The target is an NLP/P60 protein from Frankiaceae.

Target sequence: MWGAEGPRAFDCSGLVRYIYKQLGRSIPRVSNAQYGASQKIPKNAKQPGDLIFFGRPGSIHHVGIYAGNGMMWAAPHSGAVVRLQKVYTNNYLVGRIR

Starting antibody Fv, numbered sequentially along each chain: VH: EVQLVESGGVVVQPGGSLRLSCAASGFTFSDKGMSWVRQAPGKGLEWVSLIISVPNFTYYADSVKGRFTISRDNSKNSLYLQMSSLRAEDTALYYCASRWIEEEEGRLTLKAVWGKGTTVTVSS VL: DIQMTQSPSSLSASVGDRVTITCQASQVIFAYLNWYQQKPGKAPKLLIYDASKLQTGVPSRFSGSGSGTDFTFTISSLQPEDIATYYCQQGQIFFPTFGPGTKVDIK

Here is the predicted structure of the unmutated complex.
Amino acid sequence: MWGAEGPRAFDCSGLVRYIYKQLGRSIPRVSNAQYGASQKIPKNAKQPGDLIFFGRPGSIHHVGIYAGNGMMWAAPHSGAVVRLQKVYTNNYLVGRIR
Amino acid sequence: EVQLVESGGVVVQPGGSLRLSCAASGFTFSDKGMSWVRQAPGKGLEWVSLIISVPNFTYYADSVKGRFTISRDNSKNSLYLQMSSLRAEDTALYYCASRWIEEEEGRLTLKAVWGKGTTVTVSS
Amino acid sequence: DIQMTQSPSSLSASVGDRVTITCQASQVIFAYLNWYQQKPGKAPKLLIYDASKLQTGVPSRFSGSGSGTDFTFTISSLQPEDIATYYCQQGQIFFPTFGPGTKVDIK
């Protein structure tokens, strides 16, 4: 069972923070703050490790971490299993944490 | 005490195979990203590979992609590097390394741990 | 891959001198640039992370600055124990790469 921020249970922004922490970097806890801390990246320039945000600036409701090849790591809802999933929609923003 | 100890480095012929091991102790291994970094004699440092368990993810430098495989056994606190199709340019001291952020009472600290390395020599 | 360069490749300086090493990335890496010290026969030791943050236990004579593609590492007053090779490393979460290193000697 996976929780809100770690080590086994996550919501969406908690997973992203957990991945960064286990690789020696700290980022904000909530998705809107993660978006605010990011340089905005054109969709065609995304690279593995970039964040995929769903929603609008100020109203981000979901975030995943880009894994390459059109895929991302995400926890689709609080308590969900972390999974590799396709980025199915064109309605997203890309950020690279500064 | 936090410790990483590499082993398995030997002299091997070109085209050969070799498996390196890294034993971890003194920290929770299963939720840390782990890396192999190598250093050829008299040369600089080269990152080789990375693995994390959650999510299950591996990554490789282009110079070793398709020839090296990183893996881990969290029940044994062990990291591995399976090397195949070895070339003379793979001769190096191979380090096991990790870096992570710990949070304690709201304070963030960086931990950085390296082993002493194990030497691989690819020579006829 | 992000290529890293360093300048100079080597230097000799006297005890007490200010030492400056530069590092350049082939693309913007914001502030994700780390500095390592490696003494002969030893594993690398992290000194500076995220361009300017001093690692716990590292003397204050070491410092770093820069962002984007151009970064600087400084030893404000060189000490005999600072003889080492210094490496920059870009800190991309999945694709770290090292610079070629700068050898620092005492003359």

All structures and binding effects here come from a computational model, not from measurement.

The first candidate changes heavy-chain leucine 50 to aspartate and leucine 108 to glutamine, and light-chain phenylalanine 30 to methionine and tyrosine 32 to phenylalanine. Leu50 rests on target Leu23, and Leu108 grazes target Ser26. Phe30 covers target Gln39, Arg96 and Arg98, while Tyr32 packs against and hydrogen bonds to target Arg25 and Arg98. Predicted affinity is lower. Gln108 bonds to target Ser26, but Asp50 hardly reaches Leu23, Met30 moves to target Ala37, and Phe32 keeps only the Arg25 packing. The lost packing and tyrosine hydroxyl probably outweigh the gain.

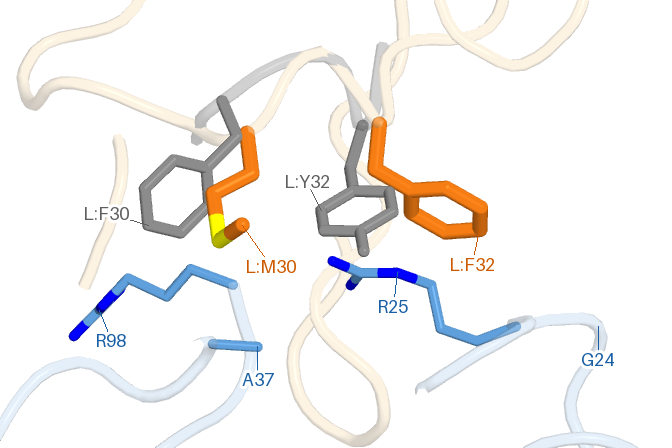
Light-chain tyrosine 32 to phenylalanine and phenylalanine 30 to methionine near target Arg25, Ala37 and Arg98, with old side chains gray, new ones orange and target residues blue. Throughout, dashed lines are the polar contacts of just the one model drawn; the text goes by what most predictions agree on, which may be fewer bonds.

Again from the starting design, light-chain alanine 31 goes to leucine and glutamine 92 to phenylalanine. Ala31 has no persistent contact, and Gln92 only brushes target Gln47. Predicted binding is improved, and this becomes the baseline. Leu31 stays clear of the target, whereas Phe92 lies against target Arg25 and Arg96, its backbone bonding to Arg25. An aromatic ring suits the flat guanidinium and long aliphatic stem of arginine, so Phe92 is the likelier contributor, though the mutations are not separated.

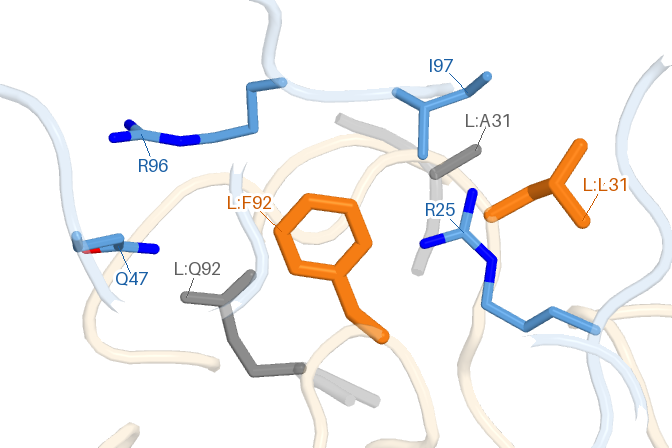
Light-chain glutamine 92 to phenylalanine and alanine 31 to leucine, with target Arg25, Gln47 and Arg96.

Next, heavy-chain serine 30 to aspartate accompanies light-chain phenylalanine 92 to serine. Ser30 skims target Tyr18, and Phe92 holds the arginine contacts just described. The pair is predicted to be deleterious. Neither new residue keeps a contact, and the antibody shifts, consistent with serine being too small to replace the ring.

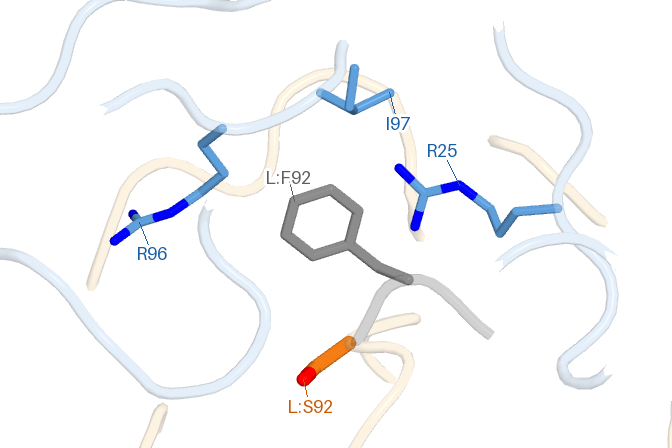
Light-chain phenylalanine 92 to serine, beside target Arg25, Arg96 and Ile97.

Heavy-chain glutamate 103 to lysine comes with light-chain tyrosine 32 to glutamine. Glu103 has no stable partner in this baseline; Tyr32 lies against target Arg25 and Arg98 and bonds to the latter's backbone. Predicted affinity is much lower. Lys103 is also unengaged, and Gln32 retains both arginines while adding a bond to the target Ile97 backbone, so these contacts explain little. Charge may matter: this target surface is basic, and heavy-chain Arg99 now approaches target Arg25.

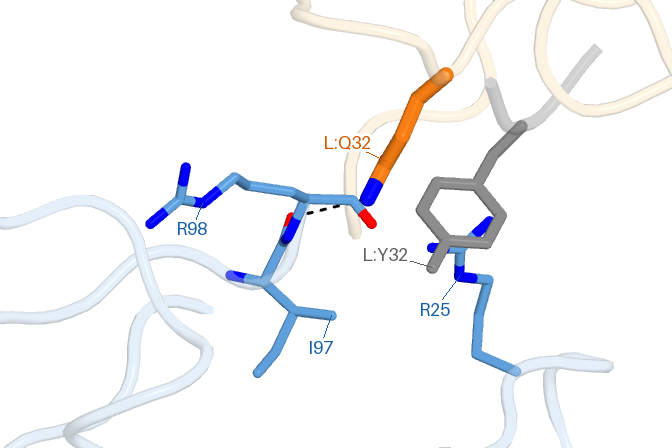
Light-chain tyrosine 32 to glutamine, with target Arg25, Ile97 and Arg98.

Another candidate takes heavy-chain serine 53 to aspartate and arginine 99 to lysine. The Ser53 backbone bonds to target Gln22, and Arg99 to the backbone of target Leu23. Predicted binding is sharply reduced. The antibody docks differently, with Asp53 forming salt bridges to target Arg17 and Lys21, and Lys99 bonding to the Gln22 backbone. The new charge pairs may come at the expense of the wider fit.

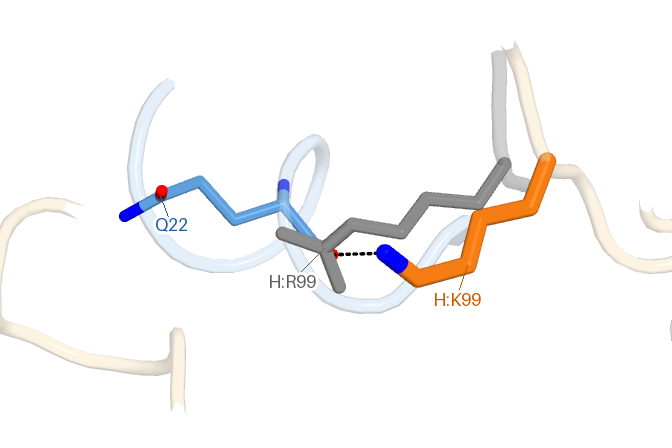
Heavy-chain arginine 99 to lysine near target Gln22, with the old binder superposed on the new pose.

Heavy-chain serine 30 to isoleucine and glutamate 103 to glutamine alter a residue at the edge of target Tyr18 and one without a regular partner. Predicted binding is unchanged, and the baseline stays. Ile30 still only grazes Tyr18 and Gln103 remains free, suggesting that this baseline does not depend on a negative charge at 103.

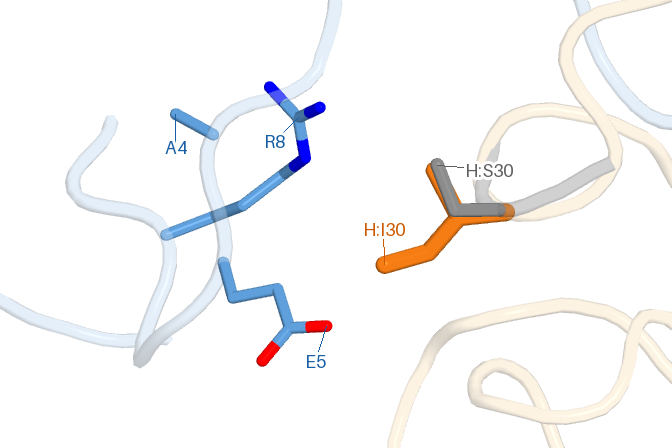
Heavy-chain serine 30 to isoleucine, with target Ala4, Glu5 and Arg8.

Heavy-chain phenylalanine 57 to asparagine is combined with light-chain glutamine 27 to valine, tyrosine 32 to serine and phenylalanine 92 to leucine. Phe57 sits on target Ile19 and Trp73, Gln27 brushes target Gln47, and Tyr32 and Phe92 together cover target Arg25, Arg96 and Arg98. Predicted affinity is far lower. The antibody cannot be placed reliably, so the new contacts are unknown. Stripping aromatic rings from both chains plausibly removes too much packing surface.

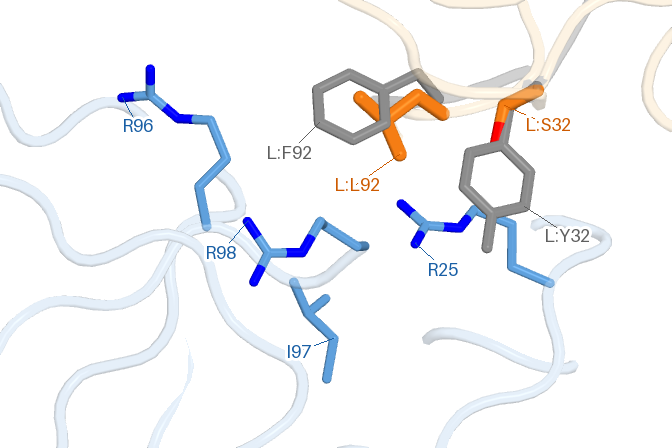
Light-chain phenylalanine 92 to leucine and tyrosine 32 to serine, overlaid on the baseline pose near target Arg25, Arg96 and Arg98.

In the heavy chain, aspartate 31 goes to glutamate and serine 53 to aspartate. Asp31 leans on target Tyr18, and the Ser53 backbone bonds to target Gln22. This is predicted to be strongly deleterious. Glu31 only skims target Lys21, Asp53 forms a salt bridge with it, and the pose shifts. Both candidates carrying Asp53 move the antibody, hinting that this charge draws the loop out of register, although neither tests it alone.

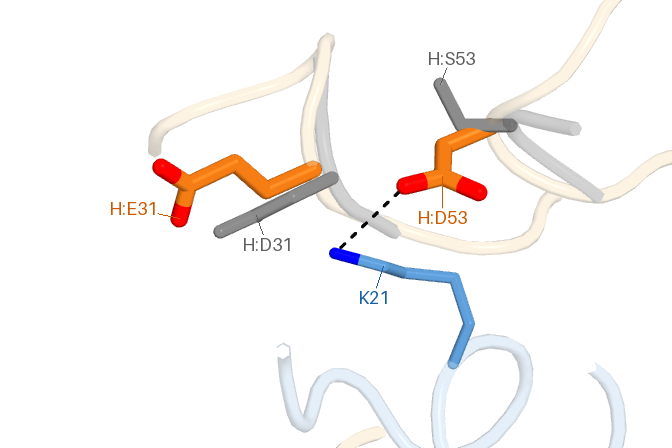
Heavy-chain serine 53 to aspartate and aspartate 31 to glutamate near target Lys21, with the old binder superposed on the new pose.

Heavy-chain proline 55 to alanine is paired with phenylalanine 57 to leucine in CDR-H2. Pro55 touches target Val82 and bonds through its backbone to target Trp73, while Phe57 covers target Ile19 and Trp73. Predicted binding is reduced. Ala55 contacts Trp73 and Val82 without the hydrogen bond, and Leu57 keeps the ring's partners. A looser loop and a smaller hydrophobic face could account for the difference.

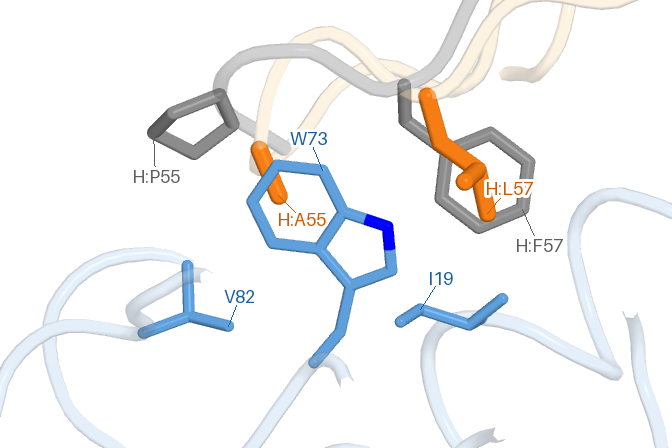
Heavy-chain phenylalanine 57 to leucine and proline 55 to alanine, with target Ile19, Trp73 and Val82.

The same loop now takes heavy-chain proline 55 to glycine, phenylalanine 57 to tyrosine and threonine 58 to serine, alongside light-chain glycine 91 to aspartate. Pro55 and Phe57 occupy the patch around target Trp73, Thr58 has no lasting contact, and Gly91 just reaches target Leu23 and Arg25. Predicted affinity is much lower, and no dependable pose emerges. Glycine may slacken the loop, and aspartate may be poorly accommodated beside Leu23, but both ideas are conjecture.

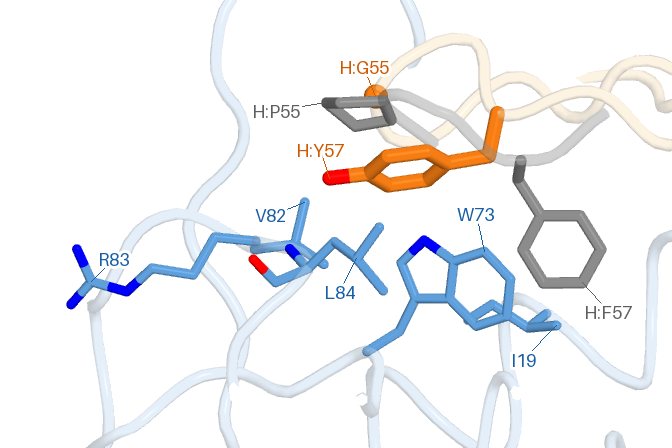
Heavy-chain phenylalanine 57 to tyrosine and proline 55 to glycine, overlaid on the baseline pose near target Ile19, Trp73 and Val82.

A light-chain candidate changes isoleucine 29 to glutamine, phenylalanine 30 to asparagine, glycine 91 to isoleucine and isoleucine 93 to glycine. Ile29 is unengaged, and Phe30 rests on target Gln39 and Arg98. Gly91 grazes target Leu23 and Arg25, as Ile93 does target Gln47. The set is predicted to be beneficial and becomes the baseline. In a shifted pose, Gln29 and Asn30 merely brush Arg98, but Ile91 presses against Arg25 and Gly93 bonds backbone to backbone with target Ile97. Removing the side chain at 93 may let the main chains meet while Ile91 fills nearby space.

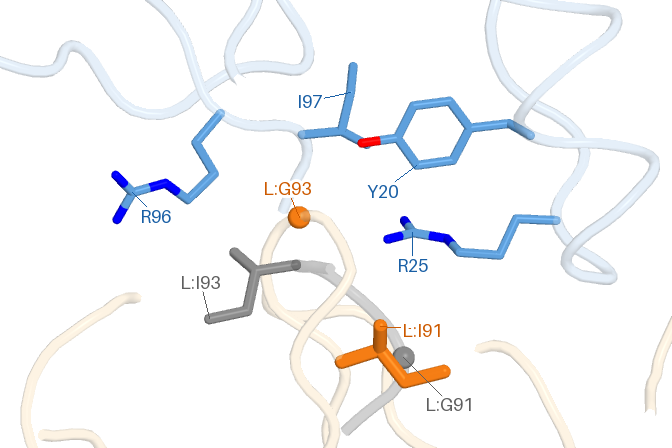
Light-chain isoleucine 93 to glycine and glycine 91 to isoleucine near target Tyr20, Arg25 and Ile97, with the old binder superposed on the new pose.

Heavy-chain aspartate 31 to phenylalanine and isoleucine 52 to serine follow. Asp31 now hydrogen bonds to target Tyr18, and Ile52 sits against target Leu23. Predicted binding is greatly reduced. The docking is too uncertain to read, but losing a polar anchor together with hydrophobic cover for Leu23 is a reasonable explanation.

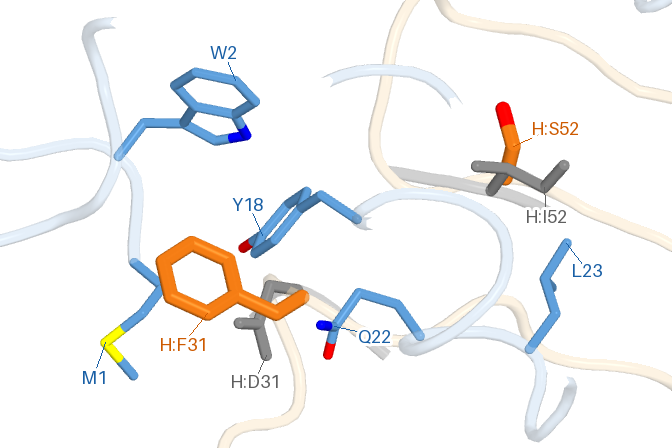
Heavy-chain aspartate 31 to phenylalanine and isoleucine 52 to serine, overlaid on the baseline pose near target Tyr18, Gln22 and Leu23.

Heavy-chain isoleucine 52 to valine and light-chain glycine 93 to aspartate involve, respectively, the packing on target Leu23 and the main-chain bond to target Ile97. Together they are predicted to be strongly deleterious. Val52 contacts target Gln22 instead. Asp93 forms a salt bridge with target Arg96 but lies near target Asp50, and the Ile97 bond disappears. Repulsion and lost backbone pairing probably contribute, as may the shorter side chain at 52.

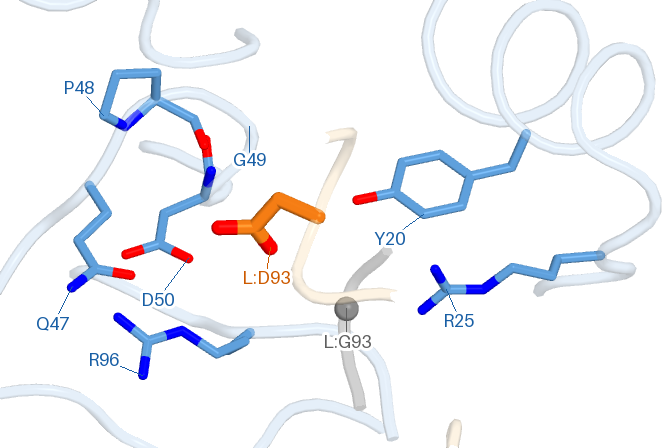
Light-chain glycine 93 to aspartate, among target Gly49, Asp50 and Arg96.

Next come heavy-chain valine 54 to methionine and light-chain phenylalanine 95 to isoleucine. Val54 touches target Trp2, while Phe95 scarcely reaches target Gln47. Predicted affinity is higher, and both mutations enter the baseline. Met54 still meets Trp2, and Ile95 has no persistent partner. Flexible methionine may fit the indole more closely, but the contacts do not establish a cause.

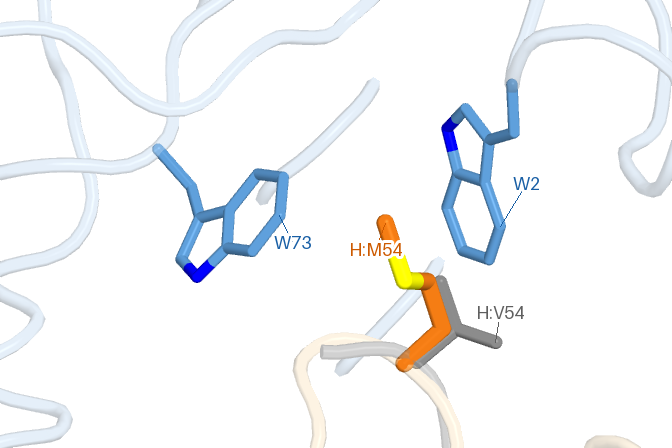
Heavy-chain valine 54 to methionine, with target Trp2 and Trp73.

Heavy-chain arginine 99 to tyrosine and leucine 108 to phenylalanine join light-chain leucine 31 to serine and phenylalanine 92 to leucine. Arg99 grips target Gly24 through backbone and side chain, and Leu108 skims target Arg17 and Ser26. Leu31 now rests on target Arg98, and Phe92 spans target Gln39, Arg96 and Arg98. Predicted binding is sharply reduced. Tyr99, Phe108 and Ser31 make only glancing contacts, and Leu92 keeps just Arg96. The cost probably reflects both the missing Gly24 hydrogen bonds and the uncovered Arg98.

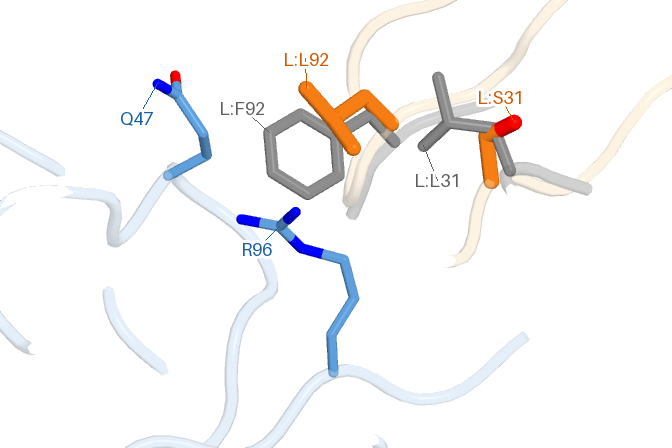
Light-chain phenylalanine 92 to leucine and leucine 31 to serine near target Gln47 and Arg96, with the old binder superposed on the new pose.

Heavy-chain proline 55 to phenylalanine comes with light-chain phenylalanine 92 to aspartate. Pro55 lies on target Ile19 and Trp73, and Phe92 on target Gln39, Arg96 and Arg98. Predicted affinity is lower. Phe55 additionally reaches target Leu15 and Val82, while Asp92 forms a salt bridge with Arg98 but releases the other partners. These gains apparently do not replace the broad ring at 92, the rigidity of proline, or both.

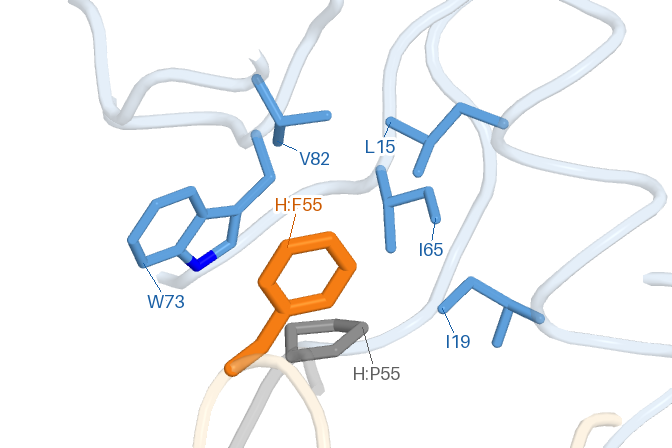
Heavy-chain proline 55 to phenylalanine, among target Leu15, Ile19, Trp73 and Val82.

Another candidate pairs heavy-chain isoleucine 101 to alanine with light-chain phenylalanine 92 to serine. Ile101 lies along target Lys21, Gly24 and Arg25, with a main-chain bond to Lys21; Phe92 covers target Gln39, Arg96 and Arg98. The combination is predicted to be highly deleterious. Ala101 retains only Gly24, and Ser92 trades the ring's packing for a backbone bond to target Gln47. Both side chains seem too short for their sites.

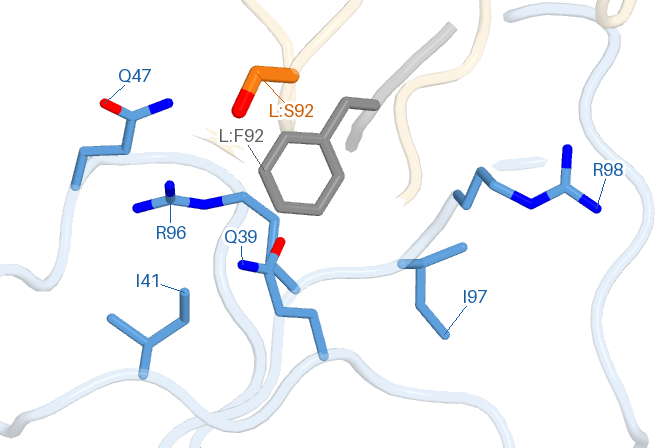
Light-chain phenylalanine 92 to serine, with target Gln39, Gln47, Arg96 and Arg98.

Heavy-chain tryptophan 100 to asparagine accompanies light-chain phenylalanine 92 to arginine. Trp100 leans on target Gln22, and Phe92 again spans target Gln39, Arg96 and Arg98. Predicted binding is greatly reduced. Asn100 still touches Gln22, while Arg92 bonds to target Gln47 but sits close to Arg96. The antibody shifts, and heavy-chain Gly33 loses its main-chain pairing with Gln22. Charge repulsion and the loss of both aromatics are plausible causes.

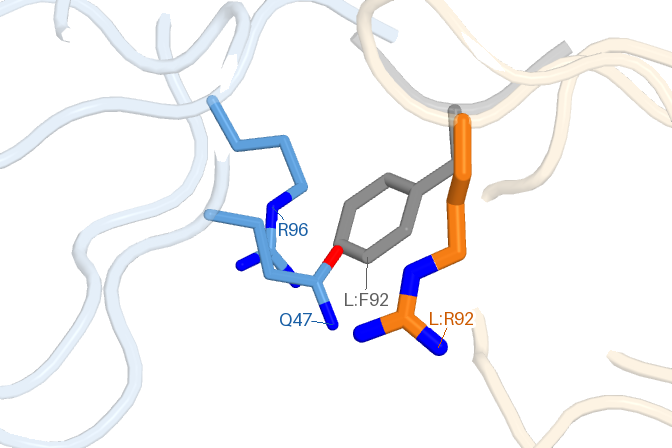
Light-chain phenylalanine 92 to arginine near target Gln47 and Arg96, with the old binder superposed on the new pose.

The best design carries heavy-chain Met54 and light-chain Gln29, Asn30, Leu31, Ile91, Phe92, Gly93 and Ile95. Its predicted affinity is much higher than that of the starting design, and its interface is modelled with confidence.

Final sequence: VH: EVQLVESGGVVVQPGGSLRLSCAASGFTFSDKGMSWVRQAPGKGLEWVSLIISMPNFTYYADSVKGRFTISRDNSKNSLYLQMSSLRAEDTALYYCASRWIEEEEGRLTLKAVWGKGTTVTVSS VL: DIQMTQSPSSLSASVGDRVTITCQASQVQNLYLNWYQQKPGKAPKLLIYDASKLQTGVPSRFSGSGSGTDFTFTISSLQPEDIATYYCQQIFGFIPTFGPGTKVDIK

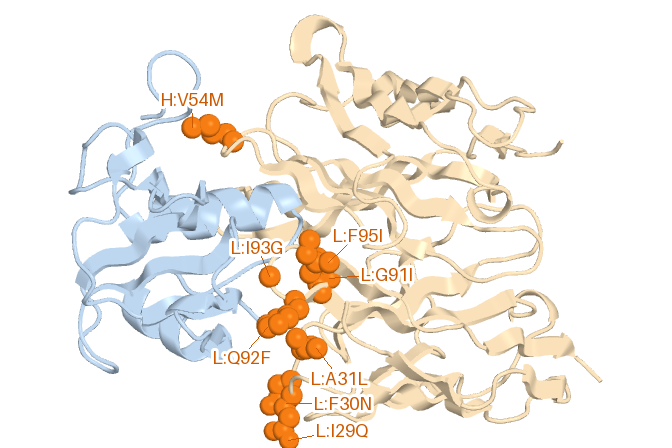
The final complex, with the target pale blue, the binder pale orange and side chains that differ from the start as orange spheres.

The predictions favor a binder that combines hydrophobic packing with hydrogen bonds to the target's backbone, though every mutation is tested in company, so individual preferences remain inferences. The nonpolar surface formed by target Trp2, Ile19, Leu23 and Trp73 suits aliphatic heavy-chain Leu50 and Ile52, flexible Met54, rigid Pro55 and aromatic Phe57, joined by light-chain Phe94. Heavy-chain Gly33, Arg99 and Ile101 pair with the backbone of target Gln22, Gly24 and Lys21, respectively, and light-chain Gly93 does so with target Ile97. Heavy-chain Asp31 adds a polar contact to target Tyr18.

Over target Arg25, Arg96 and Arg98, the predictions favor aromatic and aliphatic cover from light-chain Leu31, Tyr32, Ile91 and Phe92; every candidate replacing Tyr32 or Phe92 has lower predicted affinity. They disfavor shrinking the main packing residues, loosening CDR-H2 or adding positive charge near this basic surface. Nor is opposite charge enough: aspartate at heavy-chain 53 or light-chain 92 or 93 makes a salt bridge, yet each such candidate gives up other contacts and is predicted to bind less well.